The target is a cupin domain-containing protein from an unclassified Mesorhizobium.

Target sequence: MQIAAINGAAELCIFEQWVGPGTGAPTHAHAVEEVLTVIAGEAEMWIDDRRAVLTAGQSLIIPAHCKHGFRNVGSGTLHIHAVLASPIFEASFDGAAEPVKRWTP

Starting minibinder sequence: QLVVYDLKKAKLEVDVRNGEPVLVVTMSAKDEREARTILKLMVLSSIYFERTARKKGARKIDFRVEVNGKLVGSKVVDVPQ

The two are predicted to dock like this:
Amino acid sequence: MQIAAINGAAELCIFEQWVGPGTGAPTHAHAVEEVLTVIAGEAEMWIDDRRAVLTAGQSLIIPAHCKHGFRNVGSGTLHIHAVLASPIFEASFDGAAEPVKRWTP
Amino acid sequence: QLVVYDLKKAKLEVDVRNGEPVLVVTMSAKDEREARTILKLMVLSSIYFERTARKKGARKIDFRVEVNGKLVGSKVVDVPQ
Repeated sequence: MQIAAINGAAELCIFEQWVGPGTGAPTHAHAVEEVLTVIAGEAEMWIDDRRAVLTAGQSLIIPAHCKHGFRNVGSGTLHIHAVLASPIFEASFDGAAEPVKRWTP
Repeated sequence: QLVVYDLKKAKLEVDVRNGEPVLVVTMSAKDEREARTILKLMVLSSIYFERTARKKGARKIDFRVEVNGKLVGSKVVDVPQ
């Protein structure tokens, strides 16, 4: 499920991810604040050099422009809920020349 | 270290308002600034509570935050059906 500018959002991008063991999001940044919540499973999450393992019901607030990522460290499916403070998903990955954009009109 | 917020620490109650159950979700904060952050977090992460709300027959969730036992903020959201 996603909510973004493509479906009429003015302020927020909201989406969910189901992530297999050992995979995740490599280090990247957004120009806006993000809230990540683990709905089910176990995620190692990092902001810069700080790390924690989050489990169901735990949330992390990621400041704008901060490099971060996560990895499924459990044996089952990791279910993540994400909110970005922008109607457009945009992510700048390490080593990429251009940001990745999703769900644009 | 990372600041991790834990929605499992919420107190869950069911209240009946206008003949309908409402899931009341209460968290505590150390001060009003943290209370604003926690209230916003609960609303943005309301999906975490939706299954519990549906199991209780609630169509609404009332998110509440207290500082030193005193209510300082609240927000009601609809449960998607």

Every structure and every change in binding described here is a computed prediction, and none has been confirmed by measurement.

The first design changes the binder's valine 4 to arginine. Val4 lies in the N-terminal loop and rests against target Leu54 and Gln58. In the calculations, this mutation is predicted to weaken binding greatly, so the starting sequence remains the baseline. The variant has no reliable bound structure from which to read new contacts. A likely explanation is that a small hydrophobic side chain suits the surface of Leu54, whereas a long, charged one is costly to bury there.

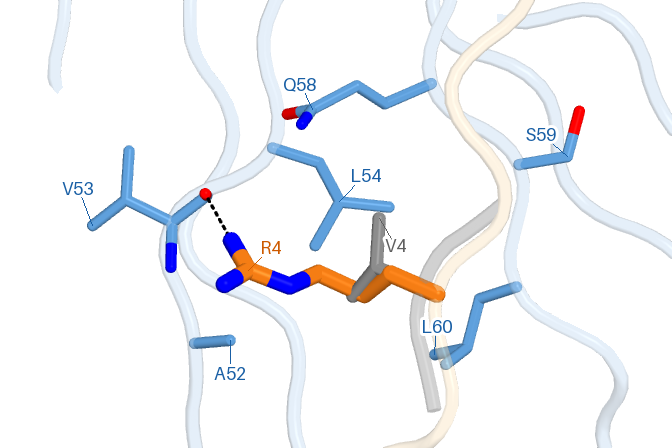
Valine 4 to arginine near target Leu54 and Gln58, with the old side chain in gray, the new one in orange and target residues in blue. The close-ups each come from a single predicted structure, whose polar contacts are dashed; the discussion ignores those that don't recur across predictions.

Two positions along the same loop, the next design changes aspartate 6 to leucine. Asp6 lies against target Gln58. Predicted affinity for this variant goes down sharply, and the mutation is dropped. Its placement on the target is uncertain. Aspartate can accept a hydrogen bond from a glutamine amide and leucine cannot, so this position may need a polar side chain.

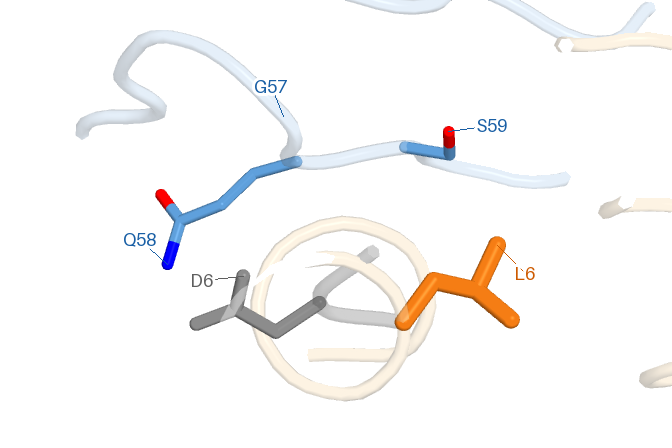
Aspartate 6 to leucine, overlaid on the baseline pose, with target Gly57, Gln58 and Ser59.

Now consider lysine 8 to glycine. The binder's Lys8, also in the loop, makes a hydrogen bond to the backbone of target Ala56. Relative to the baseline, the mutation raises predicted affinity, and this design becomes the new baseline. Gly8 gives up the hydrogen bond and only grazes target Gly57, but contacts shift elsewhere. In the binder's first helix, Leu41 leaves target Ser59 for Val35 and Ile61, while Tyr48 gains contact with Ala56. Glycine's small size and flexibility may let the helix settle into a better hydrophobic fit, which could be worth more than an exposed hydrogen bond.

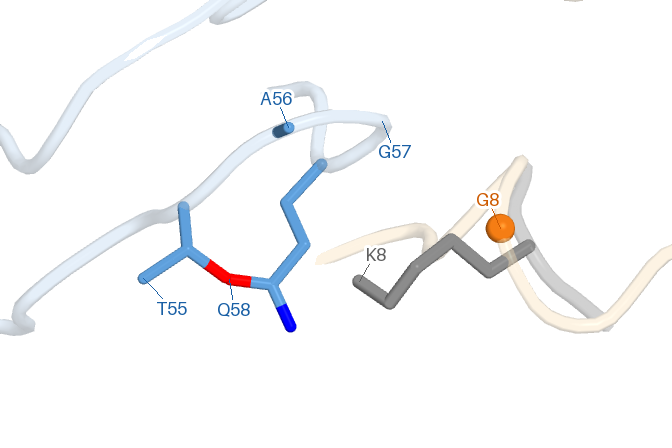
Lysine 8 to glycine, with target Ala56, Gly57 and Gln58.

The next design alters that helix, changing leucine 41 to isoleucine and isoleucine 47 to proline. Leu41 touches target Val35 and Ile61, and the binder's Ile47 touches target His81. The variant's computed affinity decreases steeply, and neither mutation is kept. Ile41 retains Ile61 but loses Val35, and Pro47 still meets His81. Proline lacks the backbone NH that a helix uses for hydrogen bonding, so helix strain is a plausible cause. So is the lost Val35 contact, and this design cannot separate the two.

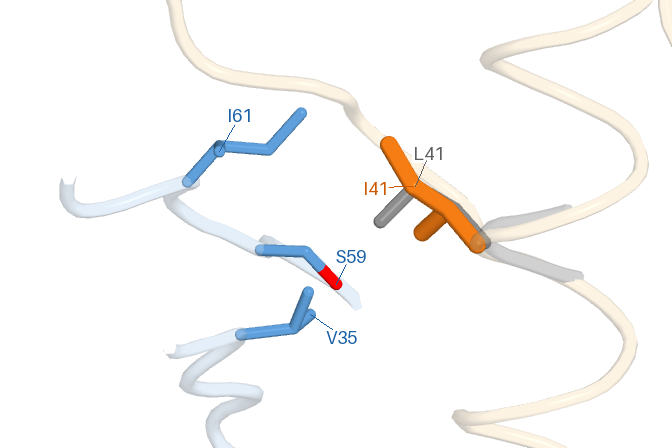
Leucine 41 to isoleucine, with target Val35, Ser59 and Ile61.

Next, leucine 7 to phenylalanine is paired with lysine 70 to arginine. The binder's Leu7 sits against target Gly57 and forms a backbone-to-backbone hydrogen bond with it, while Lys70, in the binder's fourth strand, has no persistent target contact. This binder is predicted to roughly match the baseline, which therefore stays in place. Phe7 keeps both interactions with Gly57 and also reaches target Thr37 and Ser59, and Arg70 stays out of the interface. The ring evidently fits, but additional contacts do not automatically improve a prediction.

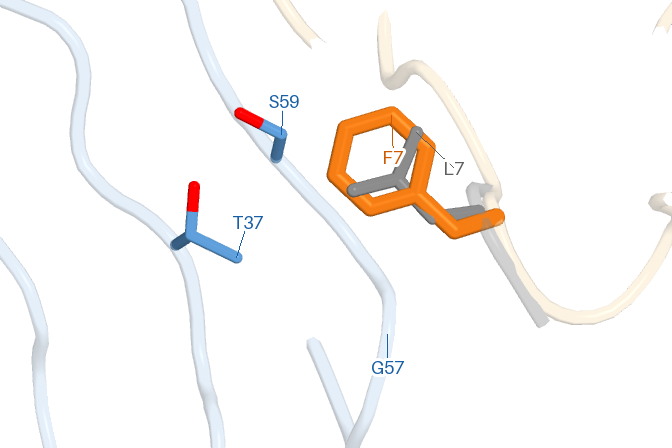
Leucine 7 to phenylalanine, with target Thr37, Gly57 and Ser59.

Leucine 7 to phenylalanine appears again, now with valine 16 to glutamate and arginine 59 to lysine. Leu7 touches and hydrogen-bonds to target Gly57 as before. The binder's Val16, in its first strand, and Arg59, in a loop, have no regular contact with the target. This combination is predicted to strengthen binding, and all three mutations enter the baseline. Phe7 again spans target Thr37, Gly57 and Ser59 and keeps the backbone bond, while Glu16 and Lys59 remain outside the interface. Since the same Phe7 contacts brought no clear gain in the previous design, they do not explain this result alone. The other mutations may act through the binder's fold or surface charge, but no single one can take the credit.

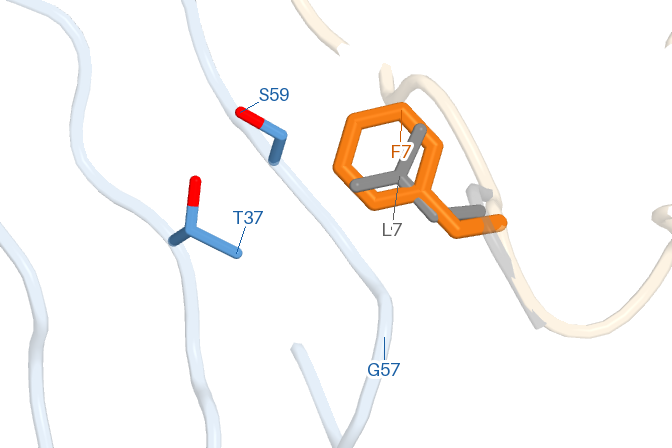
Leucine 7 to phenylalanine in the triple mutant, with target Thr37, Gly57 and Ser59.

The following design changes leucine 2 to phenylalanine, tyrosine 5 to phenylalanine and phenylalanine 7 to leucine. The binder's Leu2 nestles among target Ile47, Arg50, Arg51, Ala52 and Leu60. Tyr5 touches target Ile61 and pairs its backbone with that of Ser59, and Phe7 covers Thr37, Gly57 and Ser59. Predicted affinity goes down a long way, and the baseline is retained. No dependable complex emerges. Leucine served at position 7 in earlier baselines, so suspicion falls more on the other two mutations. A ring may fit the Leu2 site poorly, or the Tyr5 hydroxyl may matter in a way the contacts do not reveal.

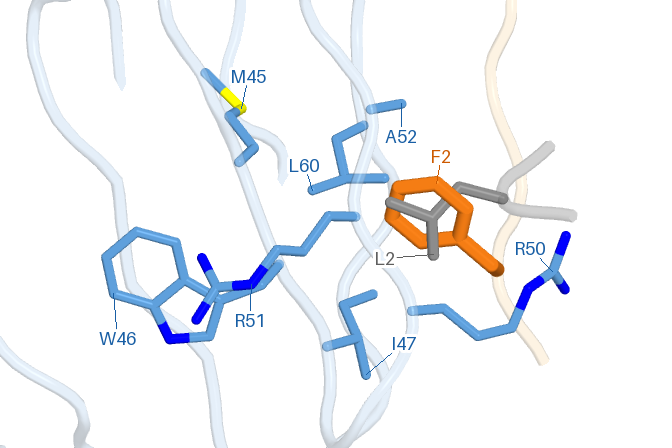
Leucine 2 to phenylalanine, with target Ile47, Arg50, Arg51, Ala52 and Leu60.

Back in the helix, we take tyrosine 48 to lysine. In the baseline, Tyr48 lies over target Ala56 and Gly57. The mutation lowers modelled affinity markedly and is discarded. The calculation cannot place this binder with any certainty. Alanine and glycine leave a nearly bare stretch of target backbone that a flat ring can cover, and a flexible, charged lysine is probably a poor substitute.

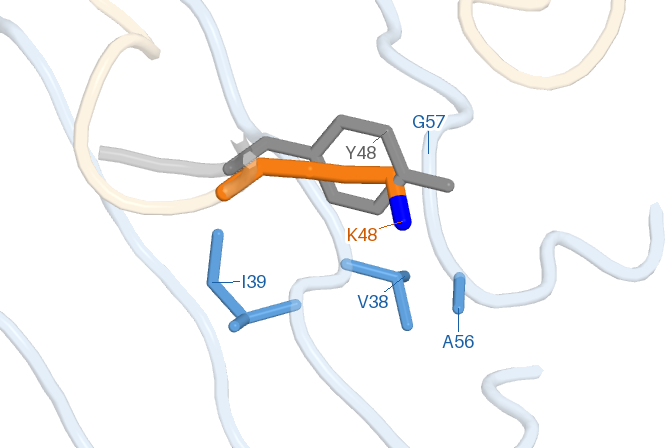
Tyrosine 48 to lysine, with target Ile39, Ala56 and Gly57.

Three helix mutations come together next: leucine 44 to methionine, serine 45 to proline and isoleucine 47 to glycine. Leu44 contacts target Val83, Ser45 touches and hydrogen-bonds to target Thr37, and the binder's Ile47 meets target His81. The variant's expected affinity decreases greatly, so none is carried forward. Its binding mode is unresolved. Proline removes the serine hydroxyl, glycine removes the side chain that met His81, and both tend to destabilize helices. Methionine cannot be judged in such company.

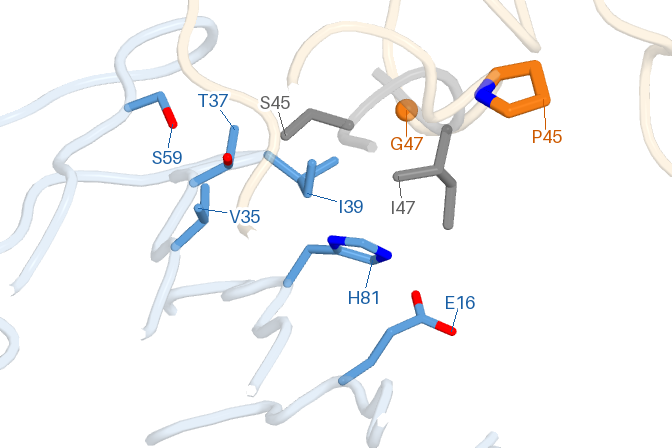
Isoleucine 47 to glycine and serine 45 to proline, overlaid on the baseline pose, with target Val35, Thr37 and His81.

Another design combines leucine 2 to isoleucine, phenylalanine 7 to tyrosine and leucine 44 to asparagine. Leu2 occupies the site around target Ile47 and Leu60, Phe7 lies across target Thr37, Gly57 and Ser59, and Leu44 meets target Val83. This binder is predicted to underperform the baseline by a wide margin and is set aside. There is no trustworthy structure to inspect. Placing polar asparagine against a valine is an obvious concern, although the altered branching at position 2 or the added hydroxyl at position 7 could also contribute.

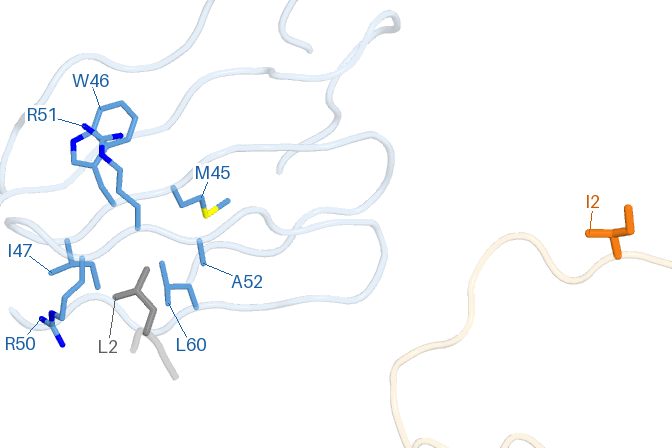
Leucine 2 to isoleucine, overlaid on the baseline pose, with target Ile47, Arg50, Ala52 and Leu60.

Now take tyrosine 5 to glycine on its own. The binder's Tyr5 contacts target Ile61 and shares a backbone hydrogen bond with target Ser59. The mutation is predicted to weaken binding severely, and the baseline stands. No well-defined bound position is found. Glycine could in principle still make the backbone bond, so the result suggests that the side chain matters, perhaps by covering Ile61 and restraining the loop.

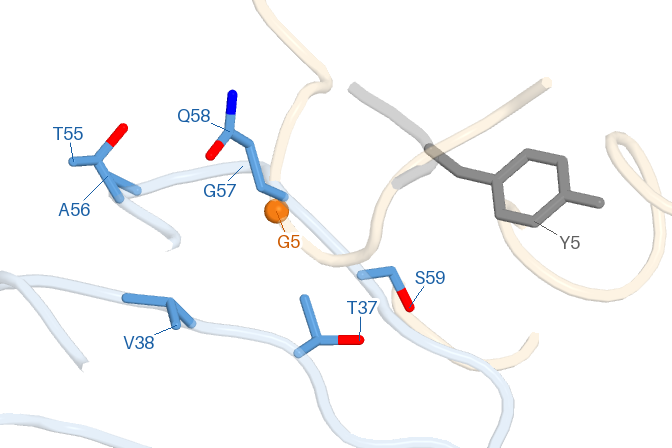
Tyrosine 5 to glycine, overlaid on the baseline pose, with target Gly57, Gln58 and Ser59.

The next design changes leucine 2 to aspartate and aspartate 6 to histidine. Leu2 sits among target Ile47, Arg50, Arg51, Ala52 and Leu60, and in the current baseline Asp6 both touches and hydrogen-bonds to target Gln58. Predicted affinity for the variant falls sharply, and both mutations are dropped. Its contacts cannot be assigned reliably. The nearby arginines might seem to invite an acid at position 2, but Ile47, Ala52 and Leu60 give the site a hydrophobic character. Losing Asp6 may be just as important, since leucine at that position also fared badly.

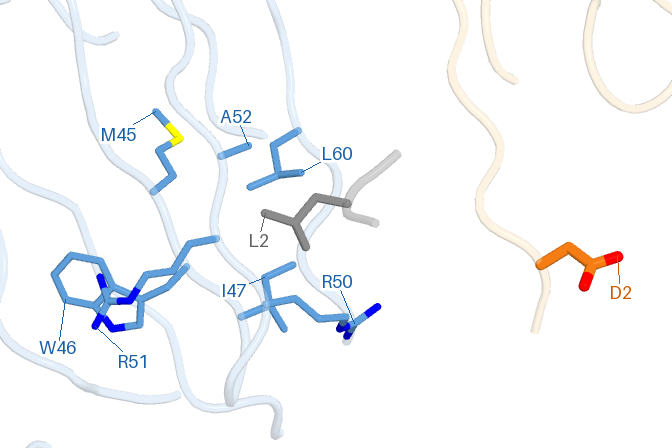
Leucine 2 to aspartate, overlaid on the baseline pose, with target Ile47, Arg50, Arg51 and Leu60.

We turn to arginine 51 to lysine. The binder's Arg51 belongs to the first helix and makes no lasting contact with the target. The mutation keeps predicted affinity at about the baseline level and is not adopted. Lys51 makes no lasting contact either, so exchanging one positive side chain for another probably leaves the interface undisturbed.

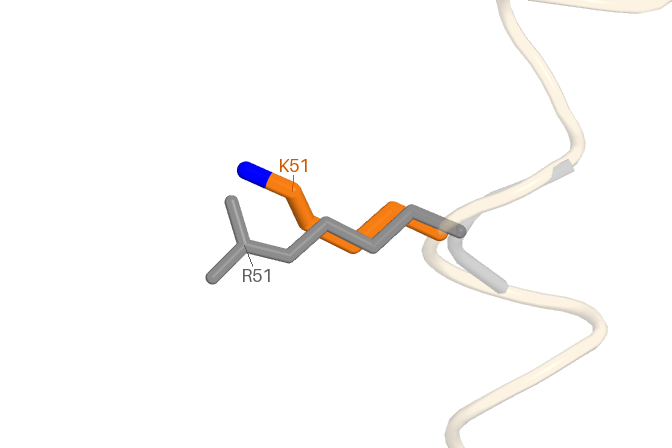
Arginine 51 to lysine in the binder, with no target residue close enough to be drawn.

Next come leucine 2 to serine and leucine 44 to tyrosine. These leucines contact the target's Ile47 and Leu60 site and its Val83, respectively. The variant's computed affinity decreases substantially, and the baseline is unchanged. The complex is too uncertain to interpret. Serine would leave much of the Leu2 site empty, and tyrosine may be too bulky beside Val83, but either could account for the loss.

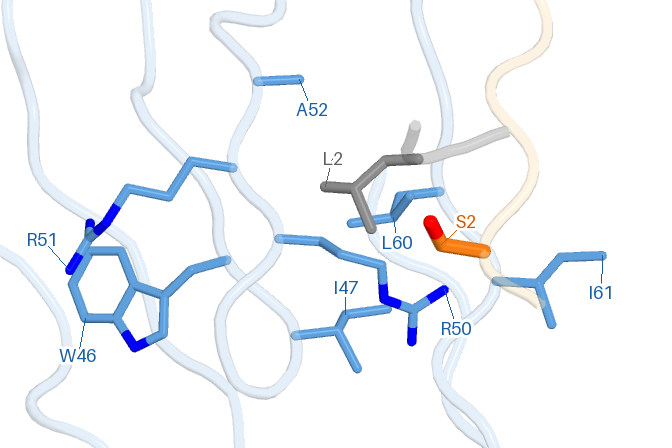
Leucine 2 to serine, overlaid on the baseline pose, with target Ile47, Ala52 and Leu60.

Lysine 70 to arginine now appears alone. Lys70, in the binder's fourth strand, does not consistently touch the target. This binder approximately matches the baseline in predicted affinity, and the mutation is not kept. Arg70 is likewise outside the interface and preserves the charge, which fits the lack of a clear effect.

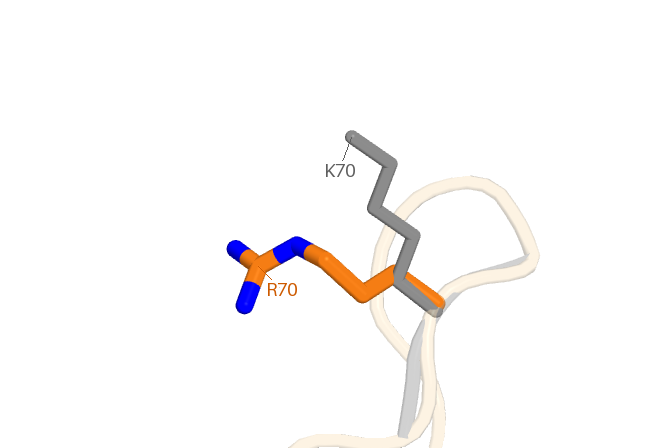
Lysine 70 to arginine in the binder, with no target residue close enough to be drawn.

The following design changes valine 3 to proline and serine 45 to lysine. The binder's Val3 only brushes target Ser59 and Leu60, while Ser45 rests on target Thr37 and hydrogen-bonds to it. The pair is predicted to weaken binding greatly and is discarded. Pro3 now contacts target Leu60 and Ile61. Lys45 touches Val35, Thr37 and His81, with hydrogen bonds to the backbones of Val35 and His81 and to the side chains of Thr37 and His81. Meanwhile, the binder's Phe7 loses its contacts with Thr37 and Ser59. The long lysine may crowd Phe7 aside and bury a charge, or proline may distort the loop. New hydrogen bonds can come at the expense of the surrounding fit.

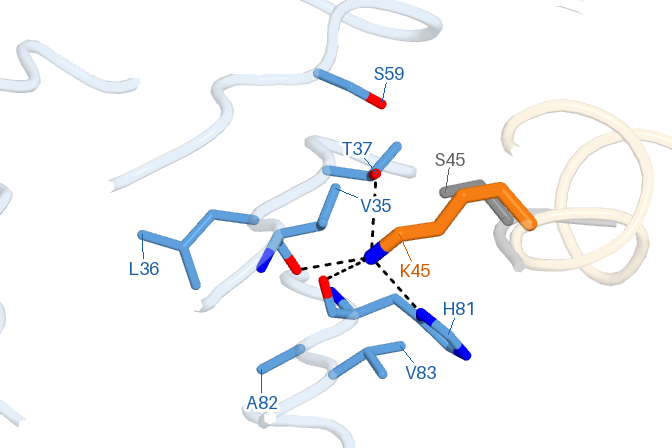
Serine 45 to lysine, with target Val35, Thr37, Ser59 and His81.

Now methionine 42 to leucine is combined with lysine 70 to arginine. Neither Met42, in the binder's first helix, nor Lys70 has a stable target contact. Predicted affinity goes up, and this design becomes the baseline. Neither new side chain engages the target, so contacts do not explain the gain. Because Arg70 alone made little difference on the same baseline, Leu42 is the likely contributor, alone or together with Arg70. It may steady the helix that presents Leu41, Leu44 and Ser45.

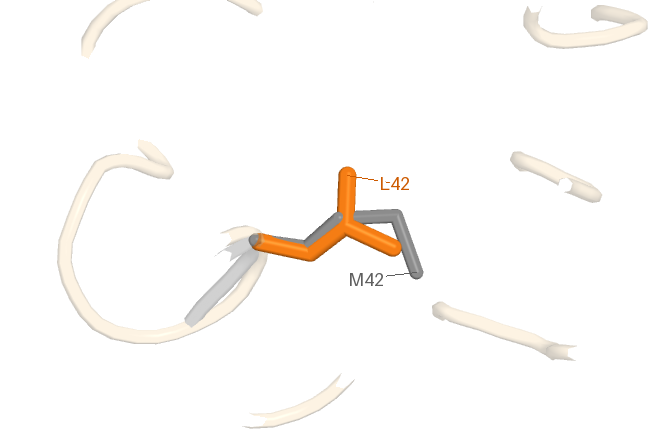
Methionine 42 to leucine in the binder, with no target residue close enough to be drawn.

Consider phenylalanine 7 to methionine with serine 45 to aspartate. Both original residues touch target Thr37. Ser45 hydrogen-bonds to it, and Phe7 also covers Ser59 and Gly57, with a backbone bond to the latter. Against the baseline, these mutations lower predicted affinity drastically, and neither is kept. No credible bound arrangement is found. Aspartate may bring a charge into a space suited to a small neutral residue, while methionine gives up the rigid ring. Their separate effects are unknown.

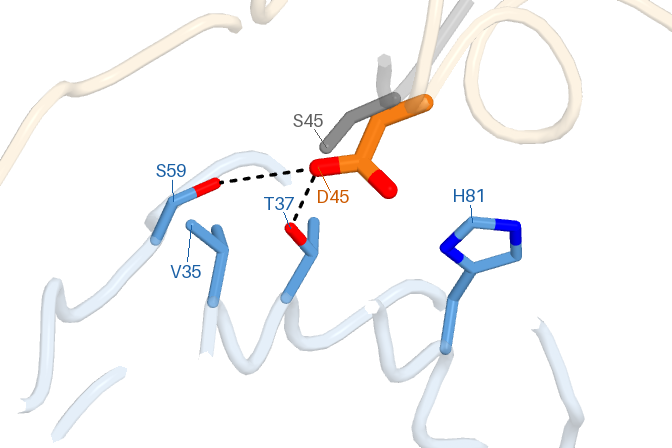
Serine 45 to aspartate, with target Val35, Thr37, Ser59 and His81.

The best design overall carries leucine 7 to phenylalanine, lysine 8 to glycine, valine 16 to glutamate, methionine 42 to leucine, arginine 59 to lysine and lysine 70 to arginine. It is predicted to bind far better than the starting design, and its interface is modelled with confidence.

Final sequence: QLVVYDFGKAKLEVDERNGEPVLVVTMSAKDEREARTILKLLVLSSIYFERTARKKGAKKIDFRVEVNGRLVGSKVVDVPQ

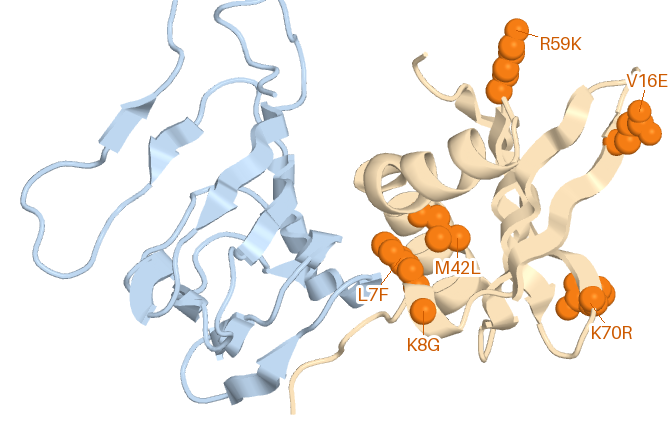
The whole final complex, with the target in pale blue, the binder in pale orange and side chains that differ from the start as orange spheres.

For this target, the predictions favor a binder loop that makes backbone hydrogen bonds to target Ser59 and Gly57, through positions 5 and 7. Along that loop, they favor leucine at position 2 near target Ile47 and Leu60, a small hydrophobic valine at 4 against Leu54, tyrosine at 5 against Ile61, and aspartate at 6 to bond with Gln58. Position 7 accommodates leucine or phenylalanine, and glycine is preferred to lysine at 8.

On the helix, the favored arrangement puts Leu41 against target Val35 and Ile61, Leu44 against Val83, and Ile47 against His81. A small, neutral Ser45 bonds to target Thr37, and the aromatic Tyr48 covers Ile39, Ala56 and Gly57. The predictions argue against charge at positions 4 and 48, and against replacing Tyr5 with glycine or Asp6 with leucine. Less directly, because the mutations came in groups, they discourage replacing Leu2, Leu44 or Ser45 and putting proline or glycine in the helix. The predicted gains all leave these anchors in place and involve changes at the edge of the interface or outside it.